Designing a nanobody against an HxlR family regulator

A phenylalanine on one of the target's helices sits in a site that also holds three arginines and a loop with two consecutive prolines. The target is an HxlR family transcriptional regulator from Negativicutes, possibly just one domain of it, and the binder is a 115-residue nanobody. All structures and changes in binding described here are predictions, not measurements.

Target sequence: MYAFNSKQYECPFDCFIDILKGKWRTTILLLLAQKPQRFAQLQRQIGGISAKVLSENLQVLEANTILHREVYPTVPPTVEYSLTEKGTVLIHIMNDINEWSHTYLINE

Starting nanobody: QVQLVESGGGLVQAGGSLRLSCAASGFSVSNEDMYWYRQAPGKEREWVAAILLDENRKEYADSVKGRFTISRDNAKNTVYLQMNSLKPEDTAVYYCYVEGDDDYWGQGTQVTVSA

A model of the two together, with the target as the first chain:
């Protein structure tokens, strides 16, 4: 058994699944893989997401250190989300899974 | 089409108050970061206030903190700048700004503060 986020898991892979199972979480991560972005920029690119739902998903991803929220002392001050090192490694894994899915699940 | 129209400027005595309005069309003010800038004669445009979508944060330039308040009215699709305790150095053209898929500026509204 493996402990993660106050839950017990049979396999570490199930921790990965739990982090990514939100409807918008993979989309958020893929957008942040392109560049750091502000909340309004993310919401604009994710059609149909409410501010509340976006905030909840960002909080989960931040709480698991997948992304980082930073307040920059620019003029005006800027609040940006970006991938952590952990999030960047996760994106590489996700890209490999996406390619595998295209090859073996979609392309028949 | 994105458009921003400022209004509410005018002549006011030092110590007085004004409320600027920025009426938006082509997008909802509830879905964007919204900004006020100003440009005094012979000076570069400078940032004044922001209302950010992230946690509904309000931010102000040091020169206006405690005197200016930014707000929005989603039903009227309008952003406001309440300016209190006005000083002659607040004299400028005030602009509303939004970063959508491009940079969008209003035409500006003149604020003149006499001694």
């Amino acid at each position: 058994m493996y402990a993660f986020n106050s839950k017990q898991y049979e396999c570490p892979f199930d921790c990965f699944i739990d982090i990514l199972k939100g409807k918008w979480r993979t989309t958020i991560l893929l957008l942040l893989a392109q560049k750091p972005q502000r909340f309004a920029q993310l919401q604009r690119q994710i059609g149909g997401i409410s501010a509340k739902v976006l905030s909840e998903n960002l909080q989960v991803l931040e709480a698991n250190t997948i992304l980082h929220r930073e307040v920059y002392p620019t003029v005006p001050p800027t609040v940006e989300y970006s991938l952590t090192e952990k999030g960047t490694v996760l994106i590489h894994i996700m890209n490999d899974i996406n390619e595998w899915s295209h090859t073996y699940l979609i392309n028949e | 089409q994105v458009q921003l129209v400022e209004s509410g400027g005018g002549l006011v005595q030092a110590g007085g108050s004004l409320r600027l309005s920025c009426a938006a069309s082509g997008f909802s003010v509830s879905n964007e970061d919204m900004y006020w800038y100003r440009q005094a004669p012979g000076k570069e445009r400078e940032w004044v206030a922001a209302i950010l979508l992230d946690e509904n944060r309000k931010e102000y330039a040091d020169s206006v903190k405690g005197r200016f308040t930014i707000s929005r009215d989603n039903a009227k699709n309008t952003v406001y700048l309440q300016m209190n305790s006005l000083k002659p150095e607040d004299t400028a053209v005030y602009y509303c700004y939004v970063e959508g898929d491009d940079d969008y500026w209003g035409q500006g509204t003149q604020v003149t503060v006499s001694a």

Numbering runs sequentially along each chain, without an antibody scheme. Every replacement is in the nanobody, and each design is built on and compared with the running best, initially the starting sequence.

1. Q: What does E59W do in CDR2, where the binder's Glu59 rests against target Pro77?

A: It is expected to hurt, so the starting design stays. Trp59 reaches target Val71 and Val79 as well as Pro77, but the binder's Glu99 loses its hydrogen bond to target Gln41. The larger ring may gain local packing at the cost of fit elsewhere.

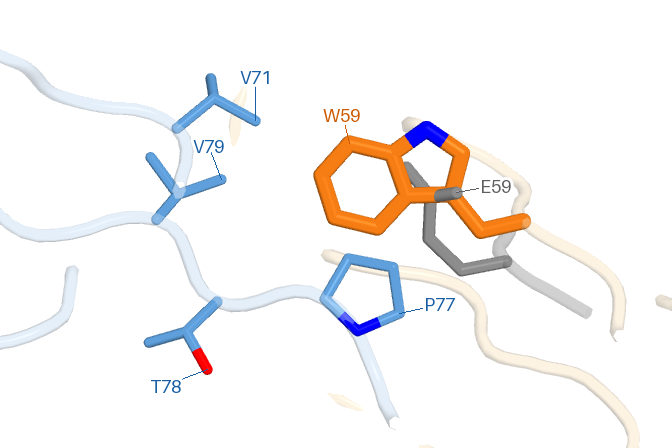
E59W near target Val71, Pro77, Thr78 and Val79, with the old side chain gray, the new one orange and target residues blue. Each close-up shows one of several predicted models, with close polar atoms joined by dashes; some don't hold up in repeat predictions, and the text doesn't count them.

2. Q: How do D54Y and G100L fare together? In CDR2, Asp54 touches target Phe39 and Val79, forms a salt bridge with Arg69 and hydrogen-bonds to Tyr81. In CDR3, Gly100 makes a backbone hydrogen bond to target Arg44.

A: The predicted loss is large, and the pair is dropped. No reliable binding arrangement emerges. Tyrosine cannot supply the charge that pairs with Arg69, a plausible cause, though Leu100 may contribute.

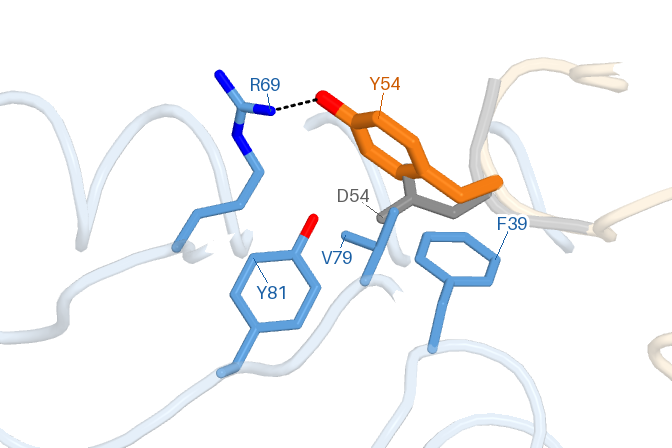
D54Y beside target Phe39, Arg69, Val79 and Tyr81.

3. Q: In CDR1, Glu32 forms a salt bridge with target Arg44, and Asp33 another with target Arg38. What follows from E32D with D33N?

A: The modelled interaction gets much weaker, and neither is kept. The nanobody's placement becomes uncertain. Shortening one acid and neutralizing the other could disturb both bridges.

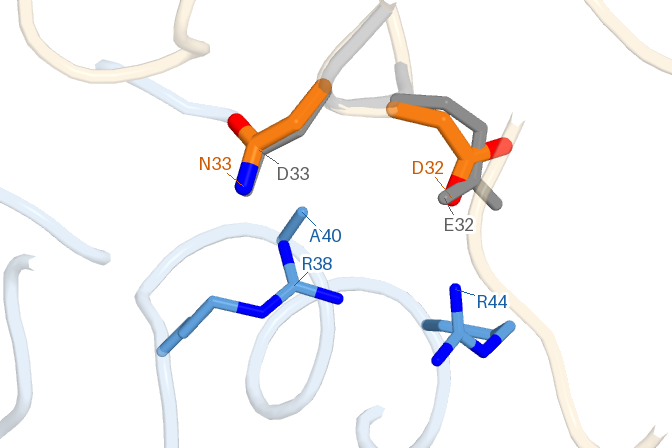
E32D and D33N, overlaid on the earlier design's pose, near target Arg38, Ala40 and Arg44.

4. Q: What about Y35S with E99Q? Tyr35 in CDR1 lies against target Pro76, while Glu99 in CDR3 pairs with target Arg38 and hydrogen-bonds to Gln41 and, through the backbone, Arg44.

A: The predicted effect is strongly negative, leaving the running best unchanged. With no dependable model of the complex, the missing ring and the missing charge are both suspects.

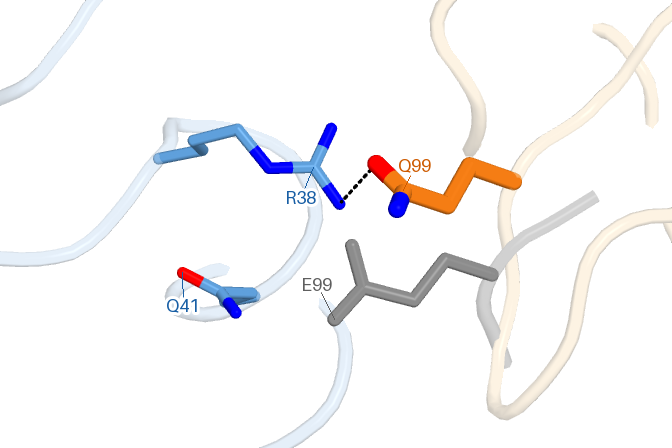
E99Q beside target Arg38 and Gln41.

5. Q: What happens with D33I alone, replacing the acid that pairs with target Arg38?

A: This is expected to hurt badly and is discarded. The model finds no convincing way to dock the binder. Isoleucine offers the arginine neither charge nor side-chain hydrogen bonds, which suggests that this salt bridge helps anchor the interface.

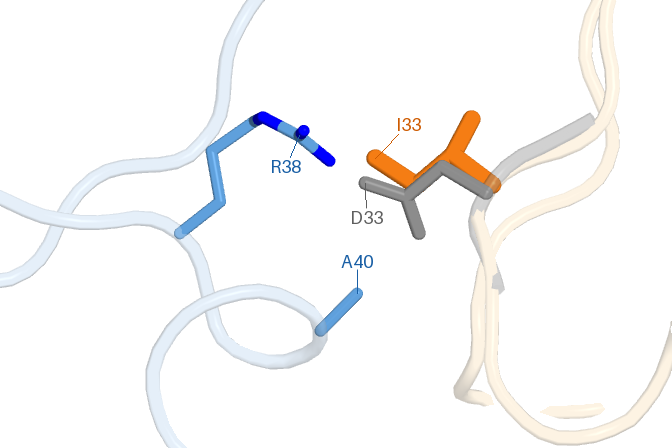
D33I, overlaid on the earlier design's pose, near target Arg38 and Ala40.

6. Q: Arg57 in CDR2 touches target Val79 and sits near the likewise positive Arg69, while Gly100 bonds through the backbone to target Arg44. How does R57N with G100L compare?

A: It brings a large predicted loss and is set aside. The binding geometry is unresolved. Removing a repulsion sounds favorable, but any benefit may be outweighed by a poor fit of Asn57 or Leu100.

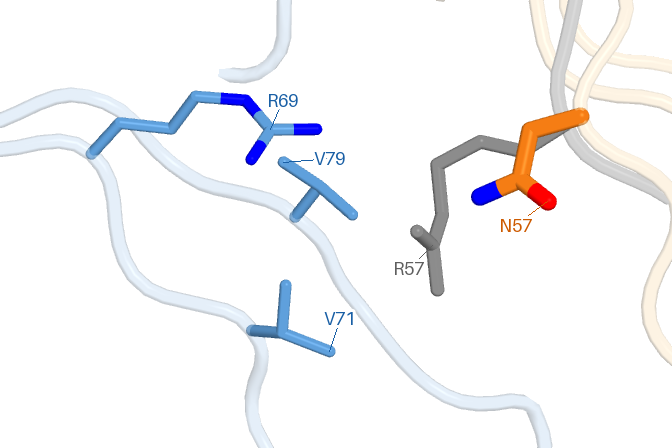
R57N, overlaid on the earlier design's pose, near target Arg69, Val71 and Val79.

7. Q: What comes of N31Y with E59I? Asn31 in CDR1 only grazes target Ala40 and Gln43, and Glu59 meets target Pro77.

A: Modelled binding weakens sharply, so neither carries forward. No trustworthy complex is available to explain why. Tyrosine might crowd the edge of the site, or branched isoleucine might sit badly against the proline.

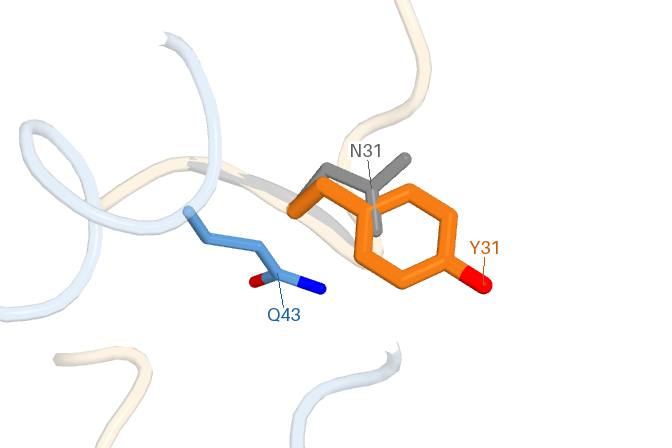
N31Y, overlaid on the earlier design's pose, beside target Gln43.

8. Q: What is the effect of E99N with G100L, at the CDR3 positions that engage target Arg38, Gln41 and Arg44?

A: A large loss is predicted, and the running best stands. The binder has no well-defined position. As with Gln99, an amide gives up the charge facing Arg38, but neither amide is tested alone. All three designs containing Leu100 also carry a second replacement, so its share is unknown.

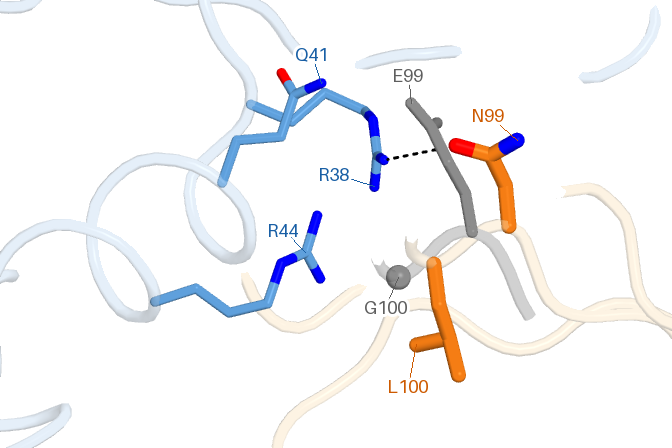
E99N and G100L near target Arg38, Gln41 and Arg44.

9. Q: Glu55 in CDR2 forms a salt bridge with target Arg69, and Glu59 contacts target Pro77. Where does E55D with E59L lead?

A: The pair is expected to hurt considerably and is not retained. The docking is too uncertain to show new contacts. Aspartate keeps the charge but may fall short of Arg69, and leucine could be a separate problem.

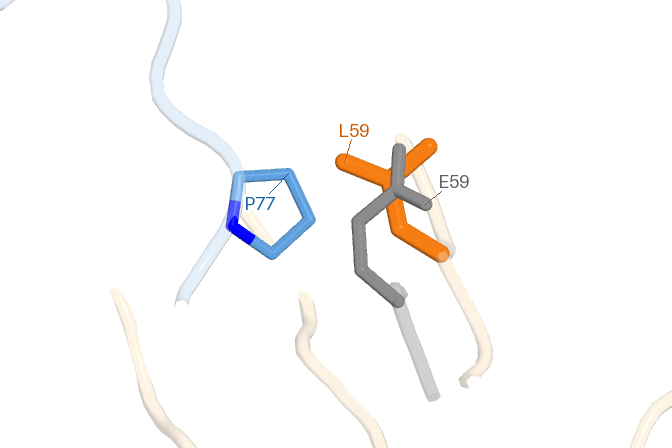
E59L beside target Pro77.

10. Q: How does E59M fare alone at the contact with target Pro77?

A: The predicted effect is negative, and the starting design remains the running best. No reliable arrangement shows where the methionine goes. Making this side chain nonpolar is apparently not enough by itself.

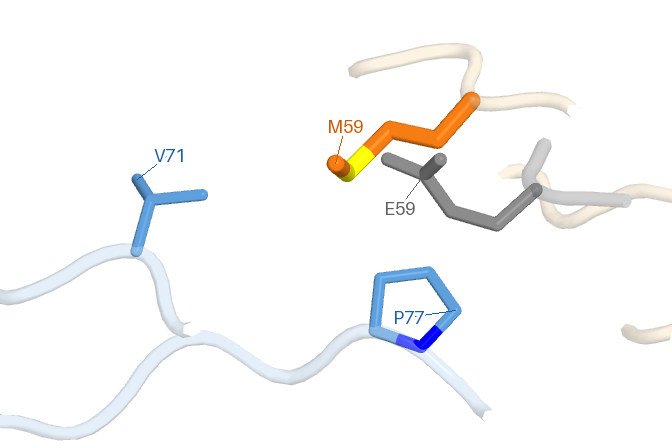
E59M near target Val71 and Pro77.

11. Q: What does R57I with E59W do? Arg57 lies against target Val79 and close to Arg69, and Glu59 against target Pro77.

A: The modelled interaction gets stronger, and this becomes the running best. Trp59 covers target Val71, Pro77, Thr78 and Val79, while Ile57 only brushes Arg69 and Val79. Since E59W alone is a predicted loss, R57I makes the difference when tryptophan is present. It probably relieves repulsion from Arg69 and may give the ring room to settle.

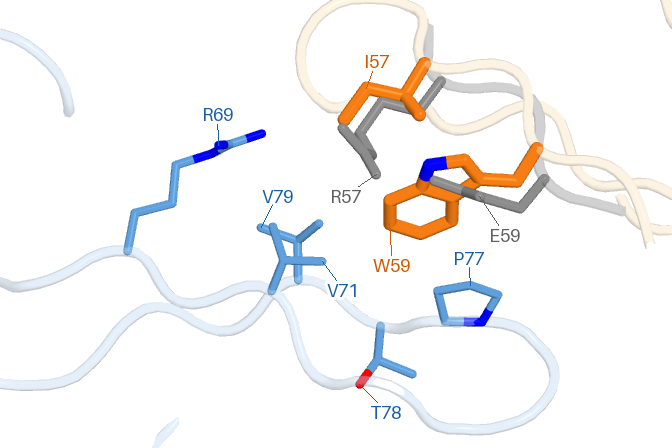
E59W and R57I near target Arg69, Val71, Pro77, Thr78 and Val79.

12. Q: Leu53 in CDR2 nestles against target Phe39 and Ala40. What does L53V change?

A: It gives a predicted gain and joins Ile57 and Trp59 in the running best. Val53 touches the same two residues, so the contacts do not explain the result. A smaller nonpolar side chain may simply fit more easily against the helix.

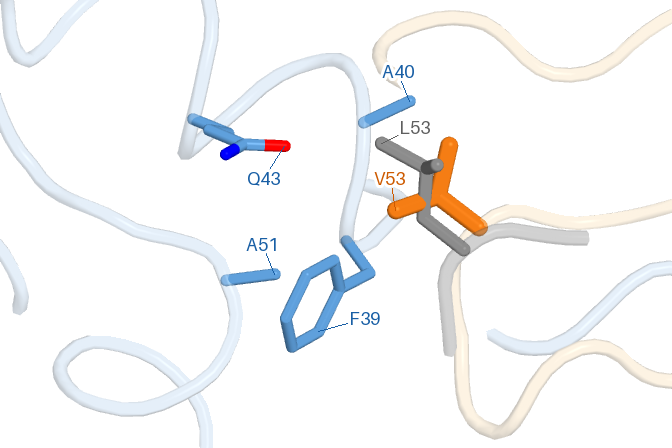
L53V near target Phe39, Ala40, Gln43 and Ala51.

13. Q: What follows from D33I with D54E? Asp33 pairs with target Arg38, and Asp54 now touches target Phe39 and Tyr81, hydrogen-bonding to the latter and pairing with Arg69.

A: The predicted effect is heavily negative, and both are dropped. The complex cannot be modelled with confidence. D33I already causes a large predicted loss alone, so this says little about the longer acid at 54.

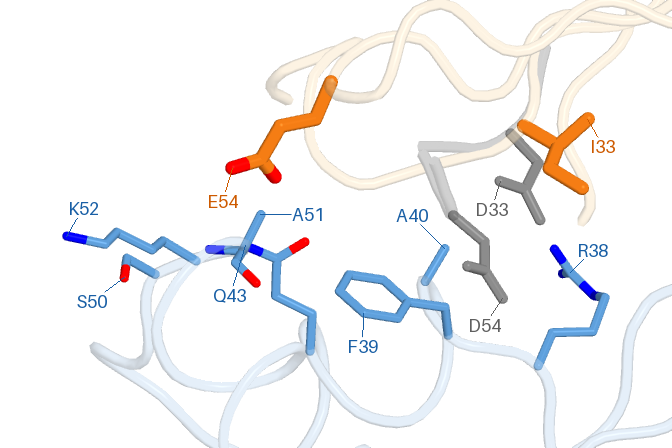
D54E and D33I, overlaid on the earlier design's pose, near target residues including Arg38, Phe39, Ala40 and Ala51.

14. Q: Trp59 spans target Val71, Pro77, Thr78 and Val79, and Gly100 has its backbone bond to target Arg44. How does W59E with G100W compare?

A: It is expected to hurt greatly, so the running best is kept. Glu59 retains only Pro77, while Trp100 preserves the backbone bond and adds packing against Arg44. The shrunken contact at 59 is a likely cause, although the bulk at 100 may have its own cost.

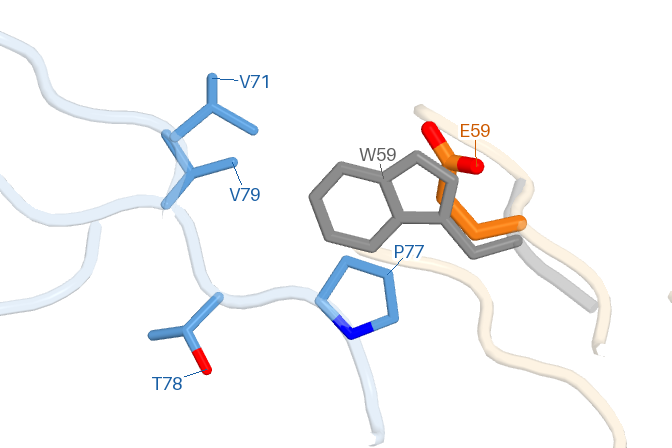
W59E near target Val71, Pro77, Thr78 and Val79.

15. Q: What about E32D with Y35F, where Glu32 pairs with target Arg44 and Tyr35 leans on target Pro76?

A: The modelled interaction gets far weaker, and neither is adopted. Asp32 still forms the salt bridge and Phe35 still meets the proline, leaving the loss unexplained by contacts. The glutamate's reach or the tyrosine's hydroxyl may matter in subtler ways.

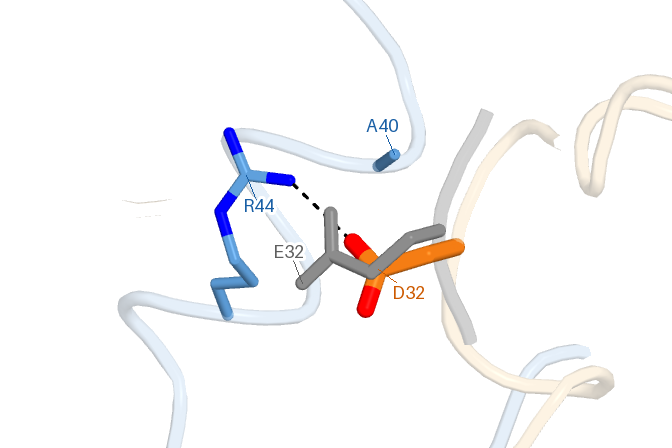
E32D beside target Ala40 and Arg44.

16. Q: What results from D54S with G100A? Asp54 engages target Phe39, Arg69 and Tyr81, and Gly100 bonds through the backbone to target Arg44.

A: The result is a large predicted loss, and the pair is discarded. Ala100 keeps the backbone bond, but Ser54 touches only Phe39. Losing the Arg69 salt bridge and the Tyr81 hydrogen bond is the likelier explanation, though not an isolated one.

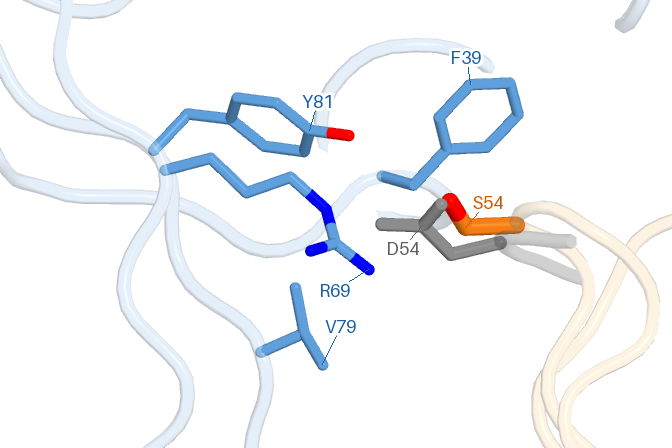
D54S near target Phe39, Arg69, Val79 and Tyr81.

17. Q: How do D54G and I57L fare, given Asp54's contacts with target Phe39, Arg69 and Tyr81, and Ile57's light touch on target Arg69 and Val79?

A: Predicted binding falls steeply, and the running best holds. No dependable placement is found. Glycine removes the whole aspartate side chain and may loosen the loop, which seems more serious than exchanging isoleucine for its isomer.

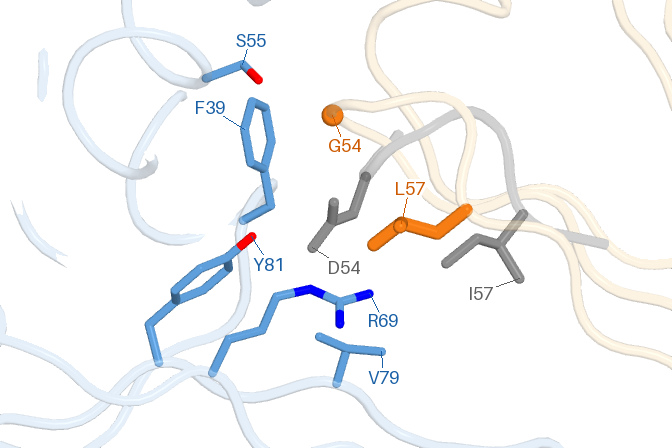
D54G and I57L near target Phe39, Ser55, Arg69, Val79 and Tyr81.

18. Q: What does E99D with G100M do? Glu99 pairs with target Arg38 and hydrogen-bonds to Gln41, and both old residues make backbone hydrogen bonds to target Arg44.

A: The pair is expected to help and becomes the running best. Asp99 keeps the Arg38 salt bridge and Met100 lies against Arg44, although those hydrogen bonds disappear. Flexible methionine may suit the arginine's nonpolar stem while the acid preserves the charge pairing. Neither replacement can be credited separately.

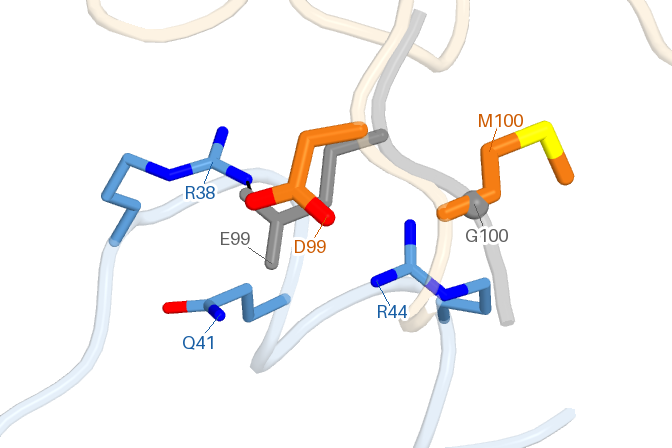
E99D and G100M near target Arg38, Gln41 and Arg44.

The best design overall carries L53V, R57I, E59W, E99D and G100M. Its interface is modelled with confidence, and its predicted binding is far better than the starting nanobody's.

Final nanobody: QVQLVESGGGLVQAGGSLRLSCAASGFSVSNEDMYWYRQAPGKEREWVAAILVDENIKWYADSVKGRFTISRDNAKNTVYLQMNSLKPEDTAVYYCYVDMDDDYWGQGTQVTVSA

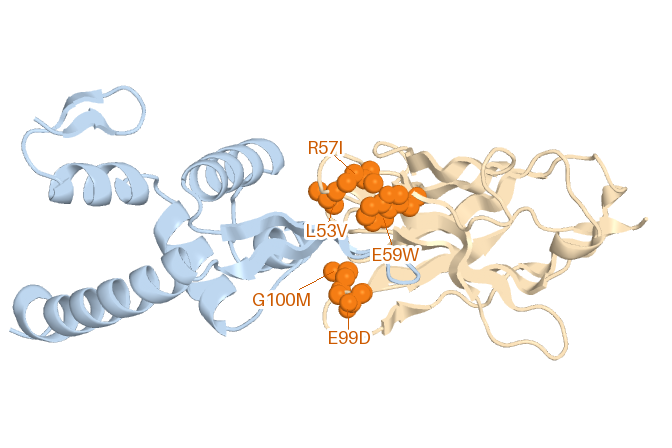
The whole final complex, with the target pale blue, the binder pale orange and side chains that differ from the start as orange spheres.

The predictions favor acids facing all three target arginines. The binder's Asp33 and Asp99 meet Arg38, Glu32 and Asp101 meet Arg44, and Asp54 and Glu55 meet Arg69, with Asp54 also hydrogen-bonding to target Tyr81. The evidence is most direct for Asp33, the only one of these positions tested alone.

Between the charges, the models favor well-fitted nonpolar contacts: compact Val53 on target Phe39, Tyr35 and framework Trp47 on the target's proline loop, and Met100 along target Arg44. Trp59 suits the target surface formed by Val71 and Pro77 to Val79 when uncharged Ile57 accompanies it.

The predictions argue against removing the acids at 33, 54 or 99, keeping Arg57 alongside Trp59, or assuming that any nonpolar residue will serve at 59. Shortening the acids at 32 or 55, altering Tyr35 and placing leucine or tryptophan at 100 also call for caution, though each appears only in combination.